Student: The target is the bacterial UPF0102 protein A3F13_00320: MSVDLEKNTVVIGNLAEEDACQFLKKQGLIFVEKNFTVYDQNGKKNGEIDLIMRDGDYHVFIEVKTRSNPNYGNSLEMISKQKIARIIRTATRFLQHGDLLDNTYCRFDVIGISQSLEKPNTQTITWIKDAFQVQY

The starting antibody Fv, numbered sequentially along each chain, is: VH: QVQLVQSGAEVKKPGASVKVSCKASGYTFILSYINWVRQAPRQGLEWMGMIRVEDGDTRYAQKFKDRVTMTRDTSTSTVYMELSSLRSEDTAVYYCARKSGQILRLGLSYWGQGTLVTVSS VL: DIVMTQTPLSLSVTPGQPASISCRSSESIENSQPLILLYWYLHKPGQPPQLLIYLAEDLFSGVPDRFSGSGSGTDFTLKISRVEAEDVGVYYCMQGLQIPPTFGGGTKVEIK

A model of the two together, with the target as the first chain:
């Protein structure tokens, strides 16, 4: 893969996250943090939350997904089990860092963003509230 | 700052009951589970049960199911553990410990100072 | 009930040297997501137990980074990279997958 491809992927991801944030603000959510990242003891990236918002008494941890081919897509691609576990662990670190354990409700949402091929400057945004929970 | 403050030491005779209190502060009490764990002399840690503060729902270890009752009082932010039909082997330090009431899996994140209960004739 | 077996029963360690404690569960303690529901506690003399590590490898707030946890399946390890005097006490692992949660038998760590 070329350096240009990787660079374009990062730029597209950042735009999607900003679009998701603006969409959610219009829905009444309050911005908290973007790209919250945790590192292991060796300084290696160990988890990331794309977007954190407040919805009333909830802290909402949001995964933002873009589709590579939006034309005939169903809803969002499934998030792998390993990714879900990593998101849960990263959200736990966030709540500890902010001293919010047991002082807030929380949930995990997914925002999917697809570009229209019929209208090149339009986007379809799919919001799945409470997309997954910690299972027992 | 999260604190769990327990009632003081007790001396009991076999067949009596003991009720230990655990007062919580520094967090939103209703969002938590309170667990009880004991340690008999020269023994390890033994889980006894837990109470979901929000609605008072309880789960007890099978060993204690017929003798333990856990309750809470949301107006005083206090949880109680009552153990009946005491035996000498119930001599232990009894701890309350907080588990998060959300979907988080932190385990027993904060502990009370412990309450020594001595059962002797 | 899930049985948790710790080894060794005790360690005597020269200050500044590493220590390693093993914990084995009688069956897997992963949930379906998966999260490894394995926890480490330190019980210092005269103090209540304190949480060190949750979910097998994650440090609880305020715990020094000389502590680390690892493992999968049924075999888990707590490591202290450089043992200090304040690390003296009894270390317990715990599984949180099934009710009742169960503790290992403990490992006493002493300074030589």
């Amino acid at each position: 893969m070329s350096v240009d491809l990787e660079k374009n992927t990062v730029v597209i991801g950042n735009l999607a996250e900003e679009d998701a944030c603006q969409f959610l603000k219009k829905q009444g959510l309050i911005f908290v943090e973007k790209n919250f990242t945790v590192y292991d003891q060796n300084g290696k990236k160990n988890g990331e939350i794309d977007l954190i918002m407040r919805d009333g008494d909830y802290h909402v941890f949001i995964e933002v997904k873009t589709r590579s081919n939006p034309n005939y897509g169903n809803s969002l691609e499934m998030i792998s089990k390993q990714k879900i576990a990593r998101i849960i662990r990263t959200a736990t670190r966030f709540l500890q860092h902010g001293d919010l354990l047991d002082n807030t409700y929380c949930r995990f949402d997914v925002i999917g963003i697809s570009q229209s091929l019929e209208k090149p400057n339009t986007q379809t945004i799919t919001w799945i509230k409470d997309a997954f929970q910690v299972q027992y | 700052q999260v604190q769990l403050v327990q009632s003081g030491a007790e001396v009991k005779k076999p067949g009596a009951s003991v009720k230990v209190s655990c007062k919580a502060s520094g967090y939103t009490f209703i969002l938590s589970y309170i667990n009880w764990v004991r340690q008999a002399p020269r023994q390890g840690l033994e889980w006894m049960g837990m109470i979901r503060v929000e609605d008072g729902d309880t789960r007890y270890a099978q060993k204690f199911k017929d003798r333990v009752t856990m309750t809470r009082d949301t107006s005083t932010s206090t949880v109680y553990m009552e153990l009946s039909s005491l035996r000498s082997e119930d001599t232990a330090v009894y701890y309350c410990a907080r588990k998060s009431g959300q979907i988080l899996r932190l385990g027993l994140s904060y502990w009370g100072q412990g309450t020594l209960v001595t059962v002797s004739s | 009930d899930i049985v948790m077996t710790q080894t060794p029963l005790s360690l005597s360690v020269t200050p500044g040297q590493p220590a390693s404690i093993s914990c084995r569960s009688s069956e897997s303690i992963e949930n379906s997501q998966p999260l490894i529901l394995l926890y480490w506690y330190l019980h210092k003399p005269g103090q209540p137990p304190q949480l060190l590590i949750y979910l097998a490898e994650d440090l609880f707030s305020g715990v020094p980074d000389r502590f680390s946890g690892s493992g999968s399946g049924t075999d888990f390890t707590l490591k202290i990279s450089r043992v200090e005097a304040e690390d003296v006490g009894v270390y317990y692992c715990m599984q949180g997958l099934q009710i009742p949660p169960t503790f290992g038998g403990g490992t006493k760590v002493e300074i030589k």

Where do they meet?

Tutor: The site covers a helical stretch of the target from Lys81 to Gln96, the loop around Asp102, and the tail from Gln133 to Tyr136. Heavy CDR-H1 and CDR-H3 surround target Asp102, and CDR-H3 also reaches the helix and tail. Light CDR-L1 lies against helix and tail, while CDR-L2 faces target Arg89 and Gln96. Every structure and effect on binding here comes from computation, not experiment.

Student: What does light Gln33Asn do to the starting design, our parent?

Tutor: Predicted affinity falls. In CDR-L1, light Gln33 hydrogen-bonds to the backbone of target Gln133 and Gln135 and rests against Val134 and Gln135. Asparagine keeps the amide but is one carbon shorter, so it may fit the tail less well, though its pose is uncertain. The parent stays.

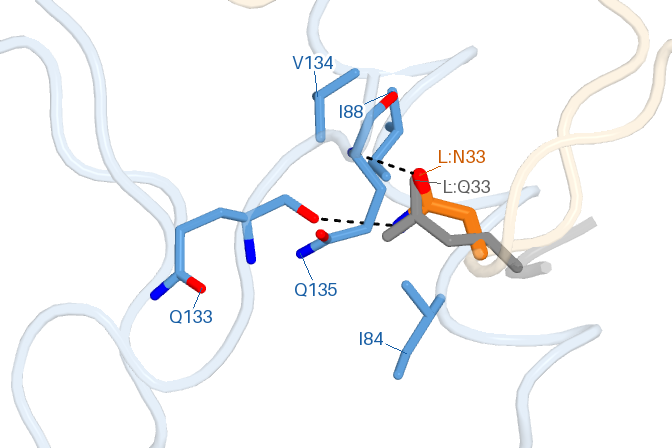
Light Gln33Asn near target Gln133, Val134 and Gln135, with the old side chain gray, the new one orange and target residues blue. These views use one predicted model apiece and draw its polar contacts as dashes; the description keeps to bonds found in a majority of the models.

Student: And light Ser32Arg + Asp58Ser?

Tutor: That pair is predicted to be severely damaging. Light Ser32 hydrogen-bonds to target Gln135, and light Asp58, in CDR-L2, forms a salt bridge with target Arg89. No reliable pose emerges, but removing an acid and adding a base plausibly suits this positively charged helix poorly.

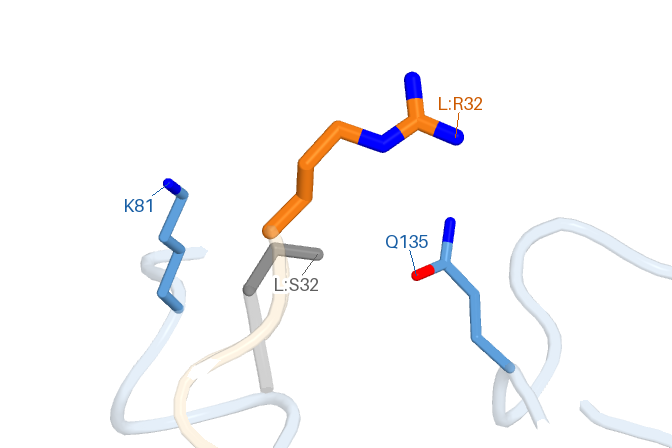
Light Ser32Arg with target Lys81 and Gln135.

Student: What about heavy Tyr27Asp + Arg98Lys?

Tutor: Predicted affinity falls steeply. Heavy Tyr27 in CDR-H1 only grazes target Asp102 and Asn103, whereas heavy Arg98 in CDR-H3 makes a salt bridge to Asp102. The new contacts are unresolved. Lysine keeps the charge but lacks arginine's flat, hydrogen-bonding head, and the added aspartate could repel target Asp102, so either might be responsible.

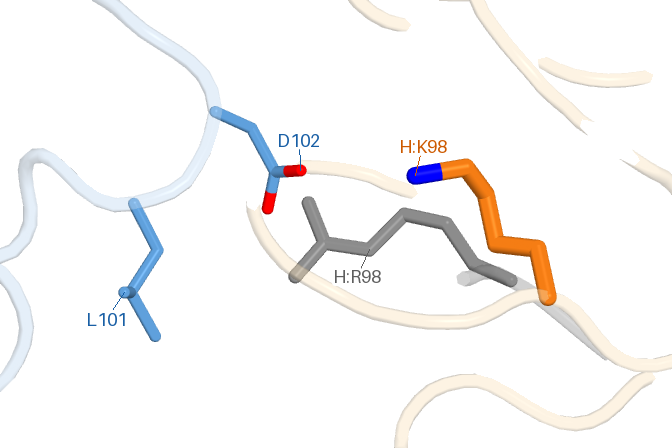
Heavy Arg98Lys beside target Leu101 and Asp102.

Student: How does light Ser32Ile + Asp58Tyr fare?

Tutor: It brings a large fall in predicted affinity. Isoleucine has no hydroxyl to offer target Gln135, and tyrosine has no charge to pair with target Arg89. Both are also bulkier than what they replace. Without a dependable pose, lost bonds and crowding remain only possibilities.

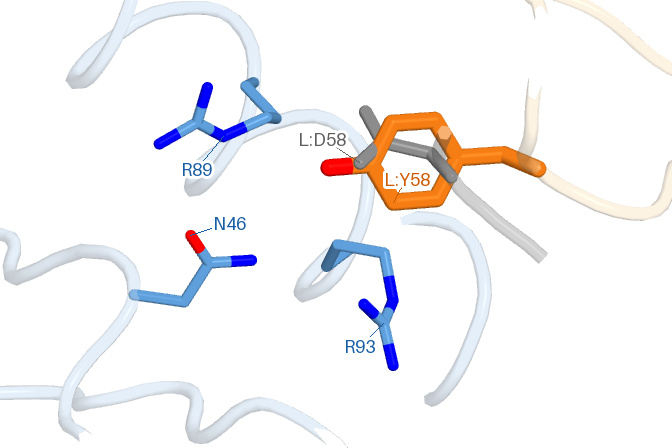
Light Asp58Tyr with target Asn46, Arg89 and Arg93.

Student: What follows from light Gln33Thr + Leu35Ile?

Tutor: This step is predicted to be very damaging. In the parent, light Gln33 holds the target's tail while light Leu35 nestles against target Ala85, Ile88 and Arg89. Both replacements branch next to the backbone, which may cost reach or distort CDR-L1, but the model cannot place them with confidence.

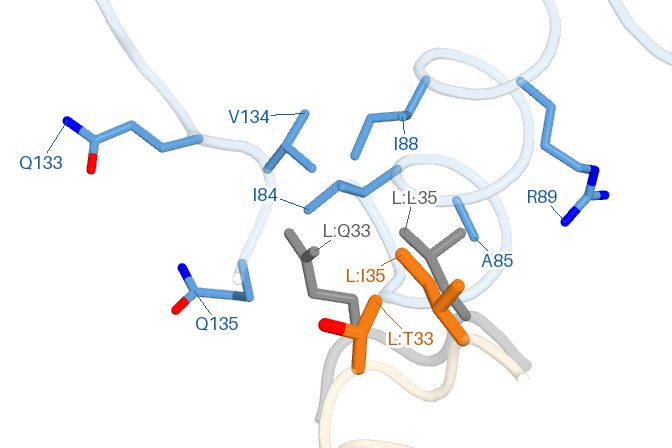
Light Gln33Thr + Leu35Ile among target Ala85, Ile88, Arg89, Gln133 and Gln135.

Student: And heavy Ser32Val?

Tutor: It is predicted to be tolerated, with essentially no change. This CDR-H1 serine only brushes target Asp102, and valine makes fuller contact. A nonpolar group probably has little to offer that charged residue. The parent keeps serine.

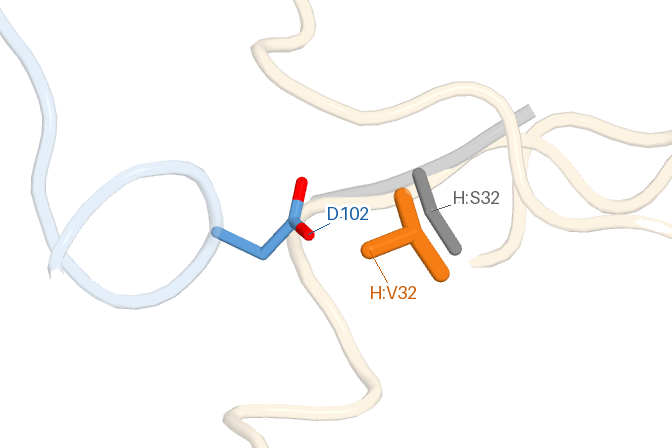
Heavy Ser32Val next to target Asp102.

Student: What happens with heavy Gly101Ala + light Leu59Arg?

Tutor: Predicted affinity falls sharply. Heavy Gly101, in CDR-H3, hydrogen-bonds through its backbone to target Asp102, while light Leu59, in CDR-L2, only skims target Gln41 and Gln96. One mutation restricts a flexible backbone and the other adds charge at the rim. The pose is uncertain, and this step cannot separate their effects.

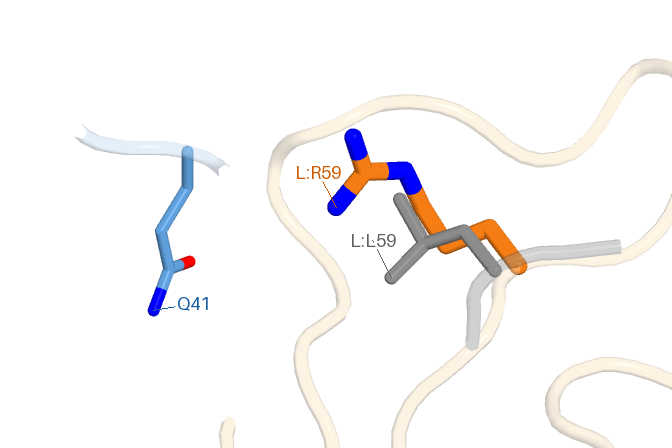
Light Leu59Arg with target Gln41.

Student: How about heavy Ser100Thr?

Tutor: The mutation is predicted to be damaging. Heavy Ser100 hydrogen-bonds to target Asp102 from CDR-H3. Threonine retains the hydroxyl, so its extra methyl may be awkward here, although there is no trustworthy structure to confirm that. The starting design is still the parent.

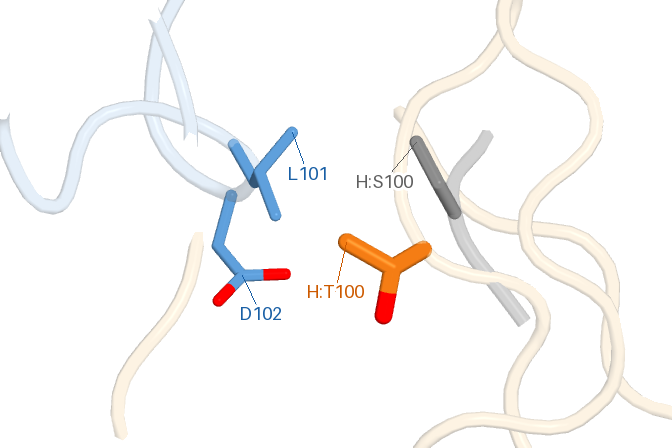
Heavy Ser100Thr near target Leu101 and Asp102.

Student: What does light Pro34Gly do?

Tutor: Predicted affinity rises, and this becomes the parent. The proline leans on target Lys81, whereas glycine makes only glancing contact with Lys81 and Ala85. The gains appear nearby: light Glu30 forms a salt bridge with target Lys81, and light Gln33 meets target Ile84, although heavy Ser100 loses its bond to target Asp102. Removing the rigid ring probably lets CDR-L1 settle better against the helix.

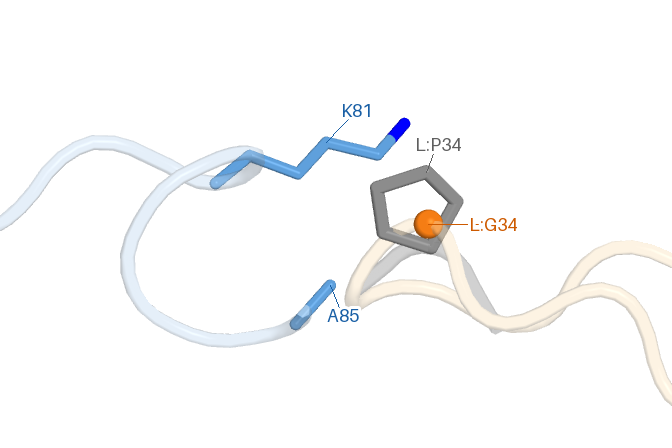
Light Pro34Gly beside target Lys81 and Ala85.

Student: From that parent, what about light Gln33Leu + Gly34Ser?

Tutor: Together they are predicted to be strongly damaging. Leucine's side chain cannot reproduce glutamine's hydrogen bonds to the backbone of target Gln133 and Gln135. Serine may also restrict a turn that glycine allows near target Lys81. Both explanations are inferences, since the variant has no well-defined pose.

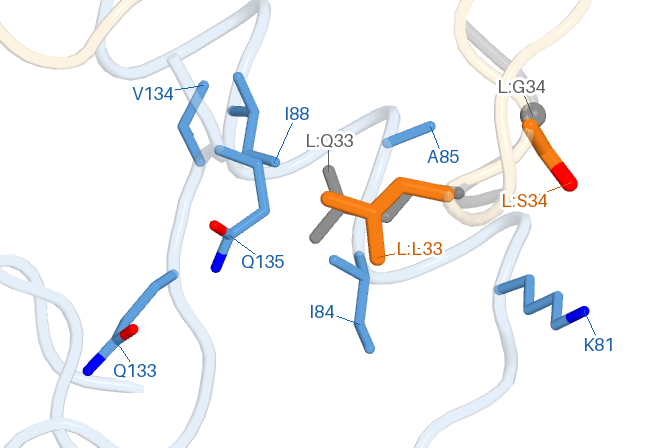
Light Gln33Leu + Gly34Ser with target Lys81, Ile84, Gln133 and Gln135.

Student: And heavy Gln102Ser + light Gln33Asn?

Tutor: Predicted affinity falls. Heavy Gln102 in CDR-H3 has no stable contact, and serine there gains a hydrogen bond to the backbone of target Leu101. Light Asn33 keeps the bonds to the tail's backbone and touches target Ile84 and Ile88, but gives up close packing with Val134 and Gln135. Hydrogen bonds also disappear between light Asn31 and target Gln135, and between heavy Gly101 and target Asp102. Those losses seem to outweigh the gains.

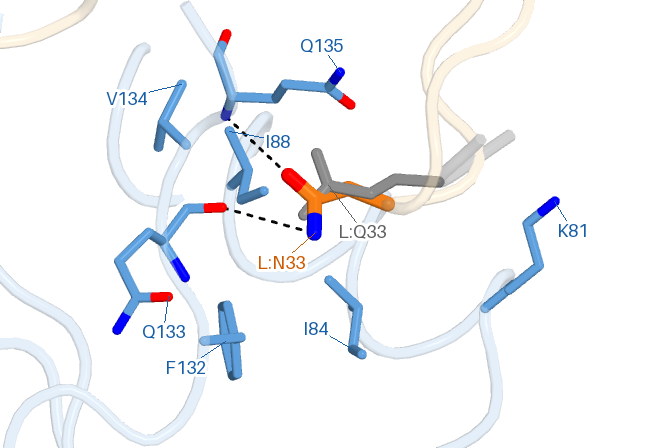
Light Gln33Asn among target Ile84, Ile88, Gln133, Val134 and Gln135.

Student: What if the pair is light Gln33Asn + Leu59Arg?

Tutor: That is also predicted to be damaging. Light Arg59 stays as peripheral as the leucine, while light Asn33 keeps the backbone bonds but trades target Val134 for Ile88. Heavy Ser100 regains its bond to target Asp102, yet light Asn31 and heavy Gly101 lose theirs again, and heavy Leu104 leaves target Leu95. Every variant with light Asn33 ranks below its parent, suggesting that glutamine's length matters as well as its amide.

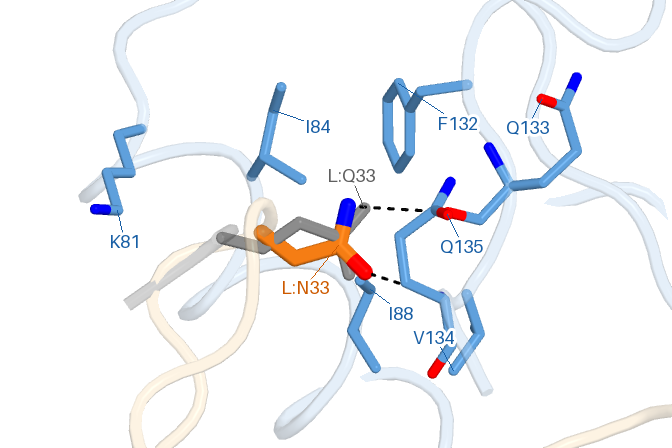
Light Gln33Asn with target Ile84, Ile88 and the stretch from Phe132 to Gln135.

Student: How does heavy Leu106Tyr + light Leu35Asp turn out?

Tutor: Predicted affinity falls a long way. Heavy Leu106 in CDR-H3 sits against target Thr92 and Leu101, and light Leu35 covers target Ala85, Ile88 and Arg89. The new arrangement is unclear, but tyrosine may be too large for its space, and burying aspartate against a largely nonpolar patch is usually costly.

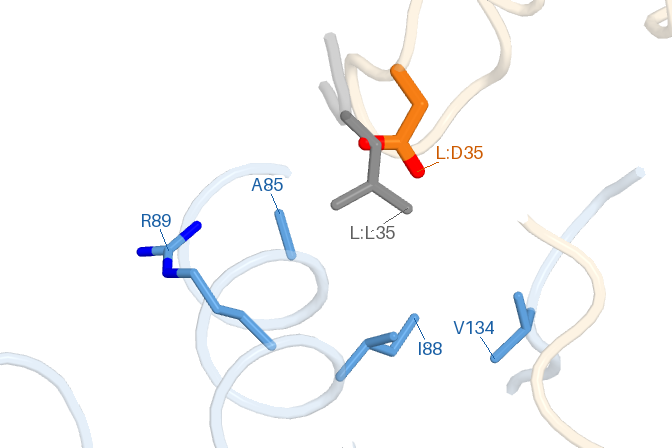
Light Leu35Asp near target Ala85, Ile88, Arg89 and Val134.

Student: And heavy Arg105Tyr + light Asp58Trp?

Tutor: The combination is predicted to be highly damaging, so the parent stands. Heavy Arg105 in CDR-H3 lies along target Val134 and Tyr136 and hydrogen-bonds to the backbone of Gln135. Tyrosine may not match that reach, and tryptophan cannot replace the salt bridge from light Asp58 to target Arg89. Neither ring can be placed reliably.

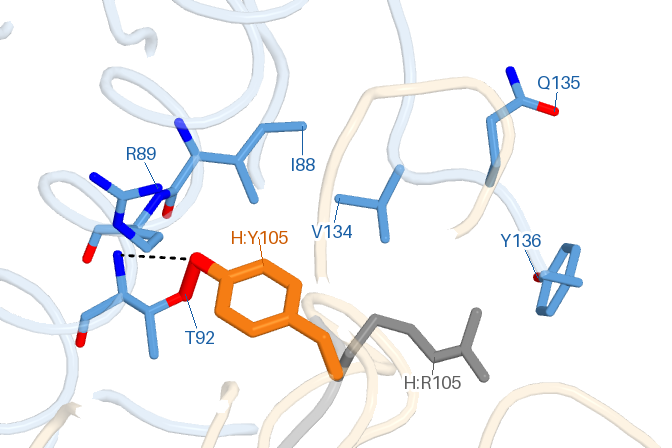
Heavy Arg105Tyr with target Val134, Gln135 and Tyr136.

Student: What comes of heavy Gly101Ala + Gly107Met?

Tutor: This pair is predicted to be advantageous and is carried forward. Where heavy Gly101 bonds to target Asp102, alanine instead touches target Leu101 and forms a backbone-to-backbone hydrogen bond with it. Heavy position 107 has no persistent contact before or after. Heavy Ile103 gains target Ala91, Leu95 and Phe108, while heavy Leu104 loses target Thr92 and Leu95, and heavy Arg105 loses target Val134.

Replacing both glycines may favor a different CDR-H3 shape, though neither mutation can take the credit alone. Heavy Gly101Ala fares poorly alongside light Leu59Arg in the earlier parent, so context appears to matter.

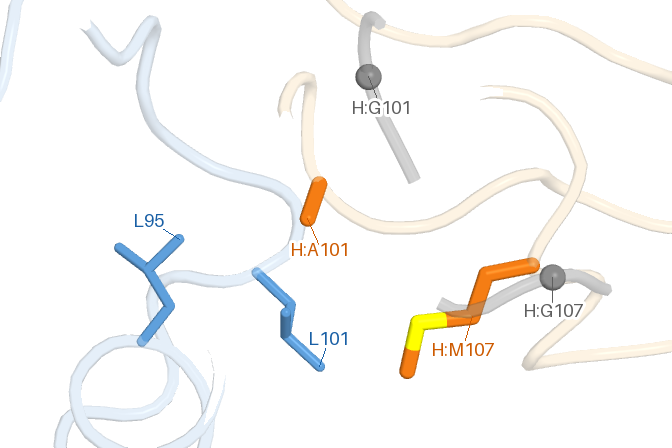
Heavy Gly101Ala + Gly107Met near target Leu95 and Leu101, with the old binder laid onto the new pose.

Student: And heavy Lys99Ser + Ser109Thr?

Tutor: Predicted affinity rises, and both CDR-H3 mutations are kept. Heavy Lys99 only grazes target Asp102, and serine makes no lasting contact. Heavy Ser109 likewise skims target Asp102, while threonine lightly touches Leu101 as well. These contacts explain little, so the effect may be indirect. Heavy Thr28 regains backbone pairing with target Asp102, heavy Leu104 returns to target Thr92, and heavy Ile103 gains target Ile88 while leaving Ala91, Leu95 and Cys106.

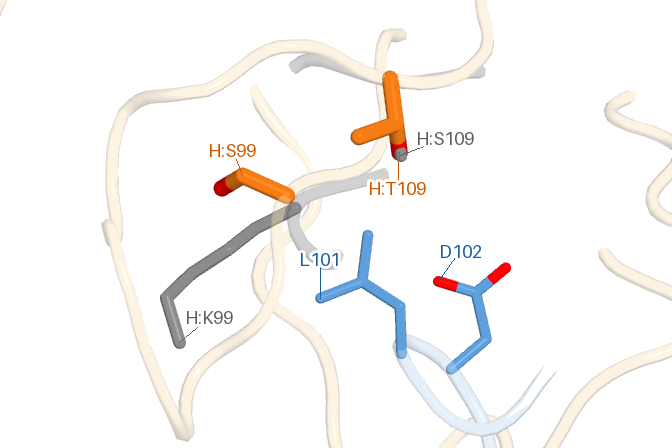
Heavy Lys99Ser + Ser109Thr beside target Leu101 and Asp102.

Student: Which design ranks best overall?

Tutor: The one with light Pro34Gly and heavy Lys99Ser + Gly101Ala + Gly107Met + Ser109Thr. Its predicted affinity is far above the start's, and its interface is modelled confidently. In that model heavy Met107 does rest against target Leu101, while the contacts seen earlier for heavy Ala101 and light Glu30 no longer stand out.

Its sequence is: VH: QVQLVQSGAEVKKPGASVKVSCKASGYTFILSYINWVRQAPRQGLEWMGMIRVEDGDTRYAQKFKDRVTMTRDTSTSTVYMELSSLRSEDTAVYYCARSSAQILRLMLTYWGQGTLVTVSS VL: DIVMTQTPLSLSVTPGQPASISCRSSESIENSQGLILLYWYLHKPGQPPQLLIYLAEDLFSGVPDRFSGSGSGTDFTLKISRVEAEDVGVYYCMQGLQIPPTFGGGTKVEIK

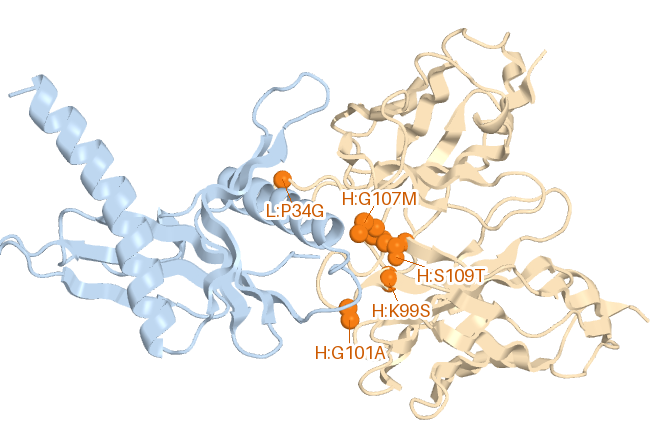
The whole final complex, with the target pale blue, the binder pale orange and side chains that differ from the start as orange spheres.

Student: So what does this target want from a binder?

Tutor: Around target Asp102 and Asn103, the predictions favor a salt bridge from heavy Arg98 and hydrogen bonds from heavy Thr28. Along the helix, they favor aliphatic side chains, with light Leu35 and heavy Ile103 and Leu104 covering target Ala85, Ile88 and Thr92. An acid at light 58 pairs with target Arg89, and light Tyr54 bonds to target Gln96. At the tail, they favor the long amide of light Gln33 against the backbone and heavy Arg105 alongside target Tyr136.

Loop shape seems to count too, with glycine preferred at light 34 and the paired replacements preferred in CDR-H3. The predictions argue against shortening light Gln33 or removing its amide, and against threonine at heavy 100. On the evidence of paired mutations only, they also discourage giving up the salt bridges of heavy Arg98 and light Asp58, putting charge at light 35, or placing aromatic rings at heavy 105 and 106.